Minibinder substitutions against a Fis family transcriptional regulator

A tryptophan on a β-strand marks this site on a Fis family transcriptional regulator from Gammaproteobacteria. Next to the strand runs a helix that mixes hydrophobic and charged side chains. Every structure and binding outcome here comes from computation, and none is measured.

Target sequence: MRKSDKKLEKNIVLALTEACDDALKRYKGFEWLTHAVNFQCFPESLSIVCVFDTHESLVYTLADDKGDQLKASIEAKLLSFGIKAKGVKKRIVFDTEEACNTEHDGNWKRRLEGLQNAHHV

Starting minibinder, 74 residues: PYFDPDLDELEVLRVYLFFRTIYVKLKDSKTMEEILEVFDERLEEGGSAFGLEDIDPKSLRRMFRKFLKVEFSQ

Structure prediction before any mutation:
């Protein structure tokens, strides 16, 4: 991994930590978020998964424009740290612990690998 | 502070994000001991989502305990 790529990912993680802290306080049922990135295809490869506890919490967040507000806040936080990720809102995916438990027995490594493969197909 | 000196800066940031996802939600309703129990479960279920699979779980737990002591003392 190139030195510039490490610095860029450090800034991504810093921005996402602030976005996560804000989301934990503002969105009922929000649990965590994580990212995936391939710096050979940056910024198009930057994707983010936001995880809520239940399907009910997710549906509530998707109502009105709350889900779009969350996506916009993540994009704005990335930009404030100098990460210009045009189109990143279209690559922010919402998921739930409930679905992971039902479909993958709580194994996020397997579930996230499935999401990553879908993006690359 | 509370991070293992063998971790590089990116690893420290990933560990810190994981710690925040557990602490921020529970800090007002759970004791330190209860939060530590949640940590063990969350690490097993989702530690790999944060890129933590190459870090010894015992070291992560030790760092998290120190993190909690600092956060609760403030």

Binder helix 1 lies along the target helix and reaches the strand, where binder helix 2 also meets target Trp32. Each step makes one substitution in the baseline, meaning the best design so far.

Step 1. Given E9M, the variant is expected to fall far short of the baseline in binding the target. Binder Glu9, in helix 1, rests against target Lys10 and forms a salt bridge with it. Methionine offers a long side chain but no charge, and the model cannot place the variant reliably. The missing charge pair is the likely cause, and Glu9 stays.

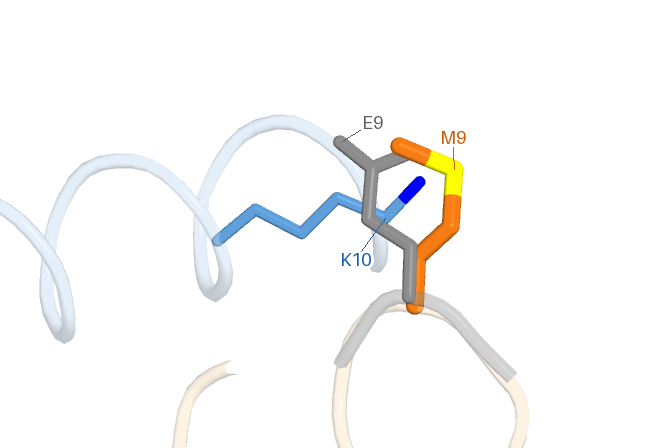
E9M laid onto the earlier design's pose near target Lys10, with the old side chain gray, the new one orange and target residues blue. Only one of the repeated predictions is pictured each time, with dashes for its possible hydrogen bonds; the description keeps to bonds found in a majority of the models.

Step 2. Taken on its own, K25H appears to disfavor predicted binding strongly. Binder Lys25, in helix 1, makes a salt bridge to target Glu31. Histidine is shorter and mostly uncharged at neutral pH, so it is probably a poor partner for that carboxylate. No dependable complex emerges, and the lysine is kept.

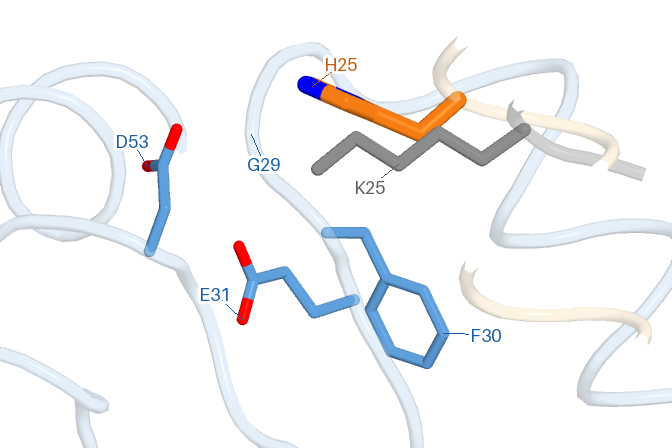
K25H with target Gly29, Phe30, Glu31 and Asp53.

Step 3. The binder receives R14S, and the computed outcome for binding is a large decline. Binder Arg14 extends from helix 1 to pair with target Glu9. Serine has neither the reach nor the positive charge, which may be why the variant's placement becomes uncertain. The baseline stands.

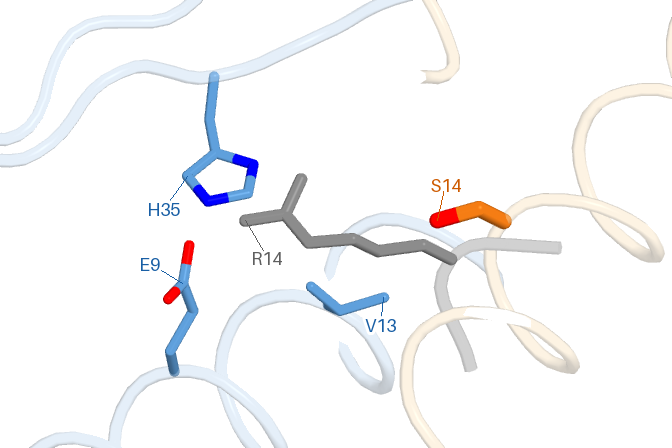
R14S with target Glu9, Val13 and His35.

Step 4. For A49W, the predicted binding call is much weakened relative to the baseline. Binder Ala49, in helix 2, sits against target Trp32 while its backbone hydrogen bonds to target Thr34. Such a close approach plausibly leaves no room for an indole ring, although there is no trustworthy pose to confirm a clash. Ala49 remains.

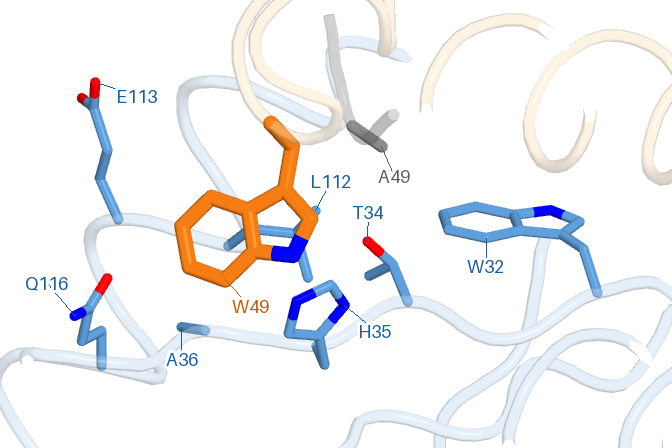
A49W among target residues including Trp32, Thr34 and Leu112.

Step 5. One would expect the S48R variant to bind far more weakly than the baseline. Binder Ser48, in helix 2, lies against target Lys109. Arginine brings bulk and a positive charge next to that lysine, and either could be responsible. The model leaves the binding mode unresolved, and serine is retained.

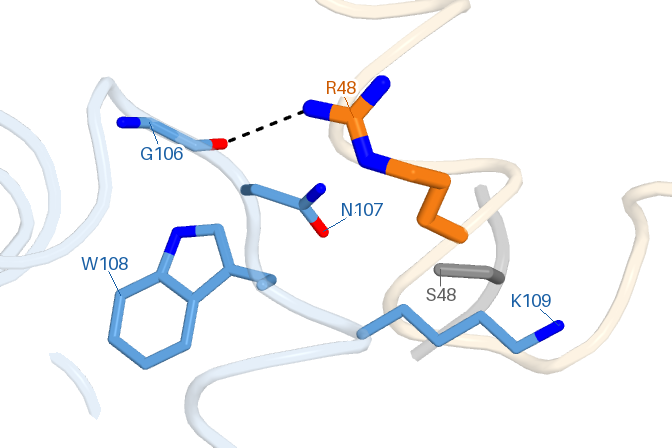
S48R with target Gly106, Asn107, Trp108 and Lys109.

Step 6. Per the model, T21K probably lowers affinity a great deal. Binder Thr21, in helix 1, nestles against target Trp32. A long, charged lysine seems ill suited to a spot where a compact side chain meets an aromatic ring. The variant finds no convincing fit and is set aside.

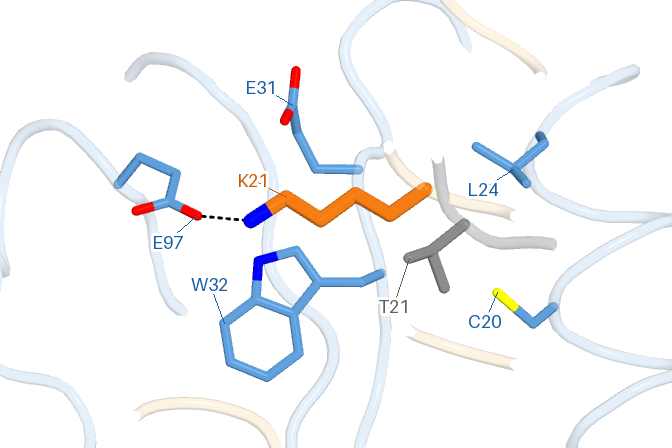
T21K with target Cys20, Leu24, Glu31, Trp32 and Glu97.

Step 7. With R42W, the variant is expected to trail the baseline in binding by a wide margin. Binder Arg42, in helix 2, forms a salt bridge with target Glu31. Tryptophan is large but neutral, so it presumably cannot complement this acidic part of the target. Its complex is too uncertain to interpret, and arginine stays.

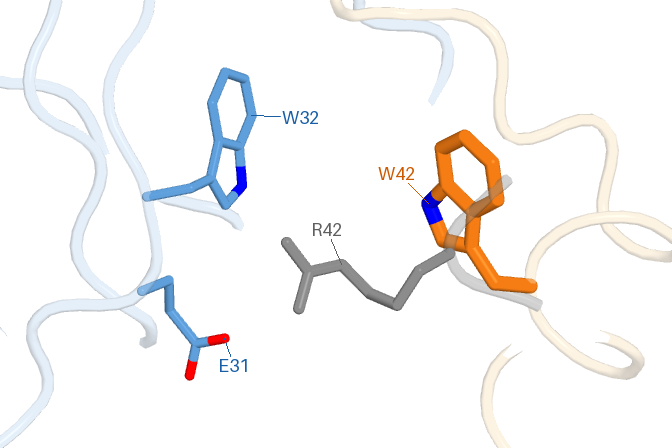
R42W with target Glu31 and Trp32.

Step 8. By itself, L17F appears to favor binding in the model. Binder Leu17, in helix 1, touches target Thr17 and Cys20. Phenylalanine keeps these contacts and also reaches target Leu16 and Leu33, suggesting that the ring fills hydrophobic space between the target's helix and strand. Binder Arg20 also gains packing against target Asp21, as does binder Lys25 against target Leu24. L17F is carried into the new baseline.

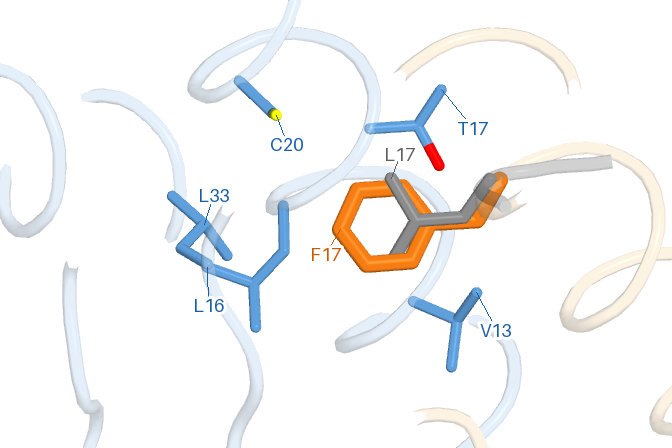
L17F with target Val13, Leu16, Thr17, Cys20 and Leu33.

Step 9. The substitution R20Y is made, and the predicted result is a decline in binding. Binder Arg20, in helix 1, leans on target Asp21 and forms a salt bridge with it. Tyrosine preserves the packing but supplies a neutral hydrogen bond, probably a poorer match for the carboxylate. Binder Tyr16 also loses contact with target Thr17, and binder Val24 with target Lys25. Arg20 is kept.

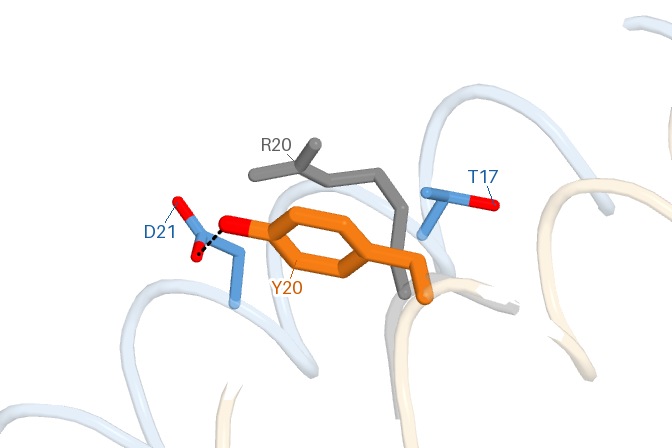
R20Y with target Thr17 and Asp21.

Step 10. For R42H, the computed call is binding far weaker than the baseline's. Histidine replaces the binder arginine that pairs with target Glu31, and the model no longer settles on a clear complex. As with tryptophan at this position, the inference is that a largely neutral ring cannot stand in for a long, positive side chain. The baseline is unchanged.

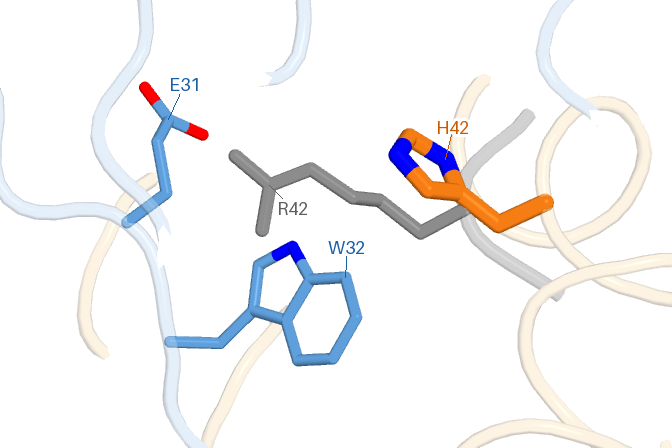
R42H with target Glu31 and Trp32.

Step 11. One would expect K25H, now made alongside binder Phe17, to leave binding much weaker than the baseline's. Here binder Lys25 lies across target Leu24, hydrogen bonds to the backbone of target Phe30 and pairs with target Glu31. Histidine only grazes these residues, and binder Tyr16, Arg20 and Val24 lose packing too. The lysine seems to help seat this stretch of helix 1, and it stays.

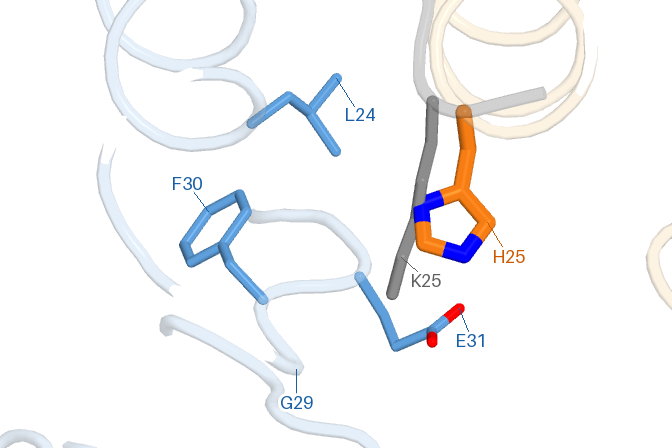
K25H with target Leu24, Gly29, Phe30 and Glu31.

Step 12. According to the model, T21S probably cuts affinity sharply. Binder Thr21 rests on target Trp32, whereas serine makes only marginal contact with target Glu31 and Trp32. Serine keeps the hydroxyl and lacks just the methyl group, which points to that methyl as an important part of the fit. Threonine is retained.

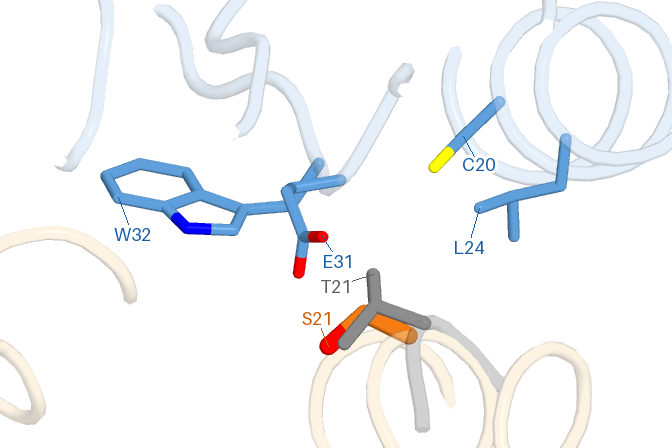
T21S with target Cys20, Leu24, Glu31 and Trp32.

Step 13. Given R20S, binding is expected to fall short of the baseline. Serine still hydrogen bonds to target Asp21, but the salt bridge and packing of binder Arg20 are gone. A small and a large hydroxyl-bearing residue both do worse here, suggesting that charge matters beyond simple hydrogen bonding. The substitution is dropped.

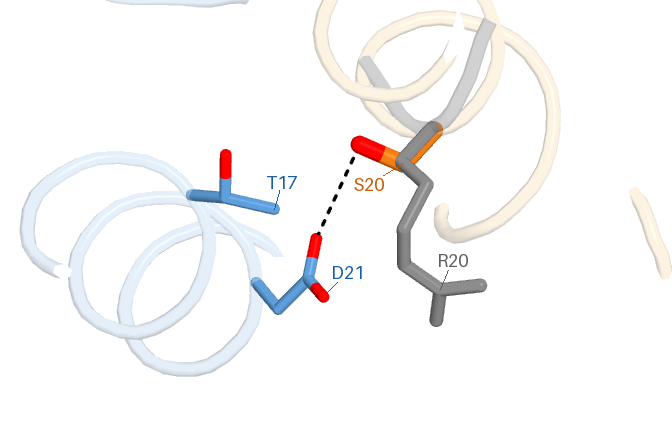
R20S with target Thr17 and Asp21.

Step 14. In isolation, R14A appears to disfavor modelled binding heavily. Alanine cannot reproduce the salt bridge from binder Arg14 to target Glu9, and the variant has no reliable docked position. Alanine suits a helix well, so its sharing serine's fate implicates the lost arginine more than helix stability. Arg14 remains.

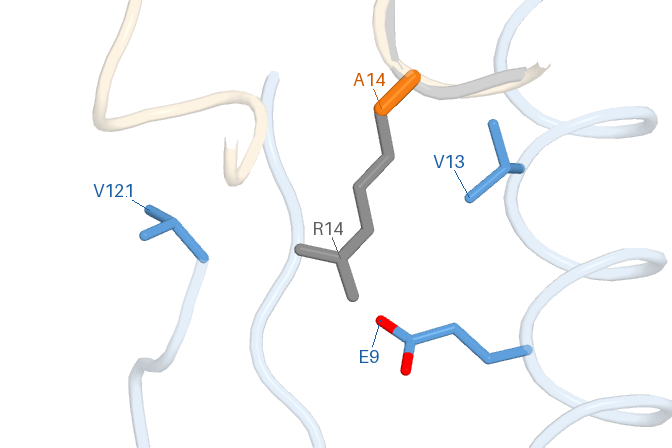
R14A laid onto the earlier design's pose, with target Glu9, Val13 and Val121.

Step 15. The binder takes F17V, and the predicted outcome is a steep decline in binding. Binder Phe17 spans target Leu16, Thr17, Cys20 and Leu33, while the valine variant cannot be positioned with confidence. The ranking of phenylalanine over leucine over valine follows size, consistent with a hollow that needs filling. Phe17 stays.

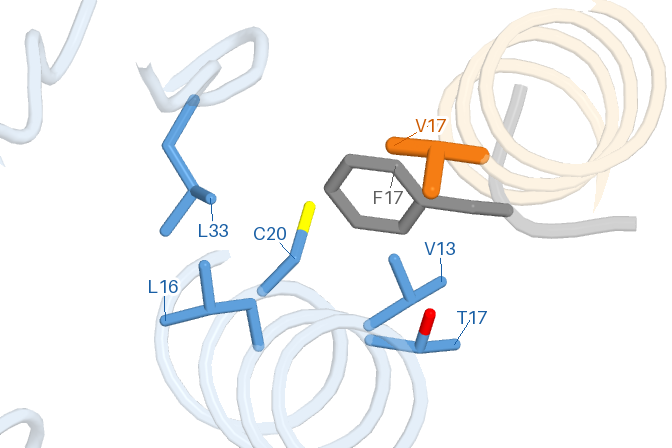
F17V with target Val13, Leu16, Thr17, Cys20 and Leu33.

Step 16. For L10F, the model's call is greatly weakened binding relative to the baseline. Binder Leu10, early in helix 1, lies against target Glu9 and Lys10, presumably along their aliphatic portions. A rigid ring may fit that surface poorly, but without a credible pose the contacts cannot settle the cause. Leucine is kept.

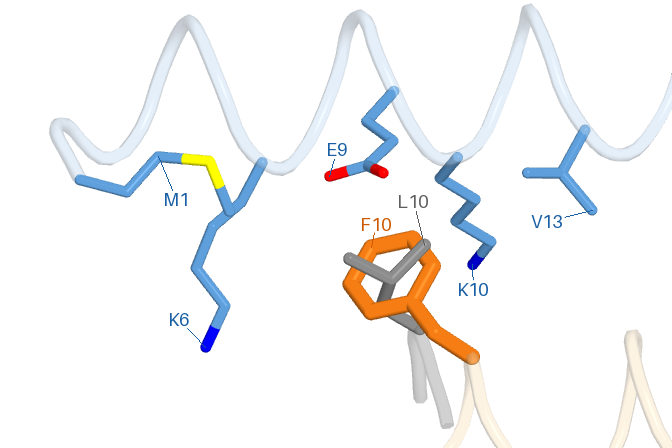
L10F with target Met1, Lys6, Glu9, Lys10 and Val13.

Step 17. One would expect the L26Y variant to bind more tightly than the baseline. Binder Leu26, in helix 1, has no persistent contact with the target, and tyrosine merely brushes target Glu31. Neighboring binder Lys25, however, gains packing against that glutamate. The effect may be indirect, since the tyrosine's own contacts hardly explain it. L26Y joins L17F in the baseline.

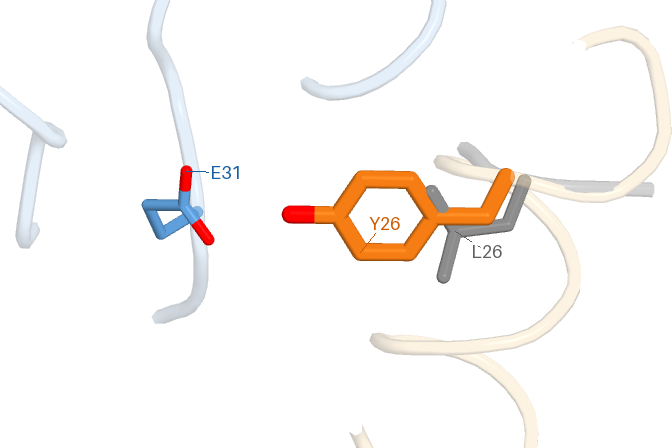
L26Y with target Glu31.

Step 18. Per the model, R42L probably causes a large loss of affinity. In this baseline, binder Arg42 pairs with target Glu31 and also rests on target Trp32. Leucine holds no lasting contact, and binder Tyr16, Val24 and Lys25 lose packing as well. Like the earlier replacements here, it suggests a need for reach combined with positive charge. Arginine stays.

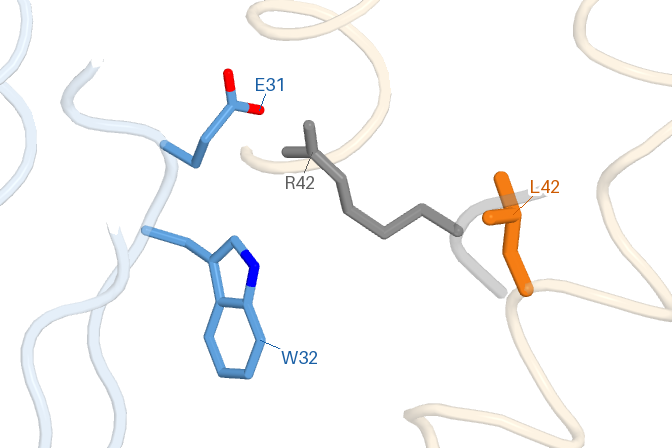
R42L with target Glu31 and Trp32.

Step 19. Given G46I, the variant is expected to surpass the baseline in binding by a wide margin. Binder Gly46, in helix 2, scarcely reaches target Trp108. Isoleucine packs against both target Trp32 and Trp108, probably filling a gap beside the rings. Binder Phe17 gains target Val13, and binder Arg20 shifts its packing from target Asp21 to Thr17. Binder Lys25 loses its packing against target Glu31, while binder Arg42 moves its salt bridge from target Glu31 to Glu97. G46I is carried forward.

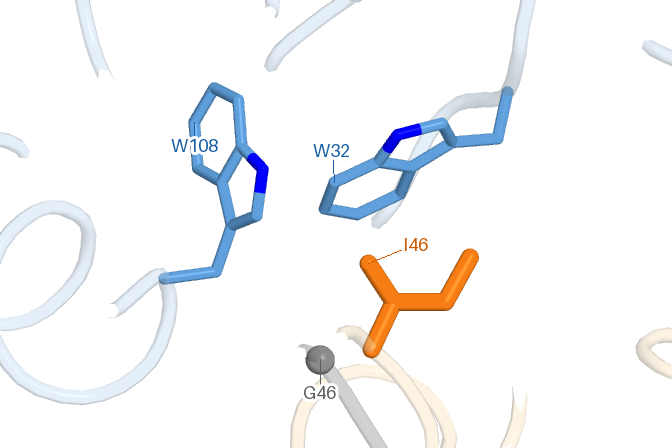
G46I with target Trp32 and Trp108.

The best design overall is L17F+L26Y+G46I. It is predicted to bind far better than the start, and its interface is modelled with confidence.

Final sequence: PYFDPDLDELEVLRVYFFFRTIYVKYKDSKTMEEILEVFDERLEEIGSAFGLEDIDPKSLRRMFRKFLKVEFSQ

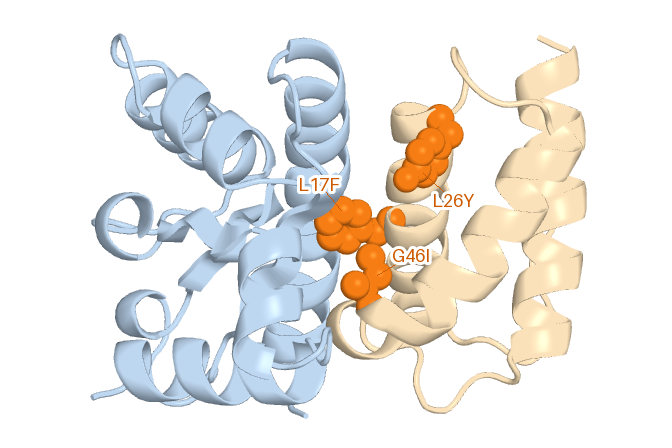
The whole final complex, with the target pale blue, the binder pale orange and the side chains that differ from the start as orange spheres.

For this target, the predictions favor a hydrophobic center with side chains sized to each position. Phenylalanine at binder position 17 reaches between the target's helix and strand, and isoleucine at 46 meets target Trp32 and Trp108. Compact binder Thr21 and Ala49 also suit target Trp32, which binder Phe50 contacts too, though that position is untested. Tyrosine at binder position 26 is favored for less clear reasons.

Around that center, the predictions favor complementary charges: binder Glu9 for target Lys10, binder Arg14 for target Glu9, binder Arg20 for target Asp21, binder Lys25 for target Glu31, and binder Arg42 for target Glu31 or Glu97. They argue against neutral replacements at these positions, even ones that keep a hydrogen bond. They also disfavor aromatic bulk at binder positions 10 and 49, arginine at 48 beside target Lys109, a smaller side chain at 17, and either lysine or serine in place of binder Thr21.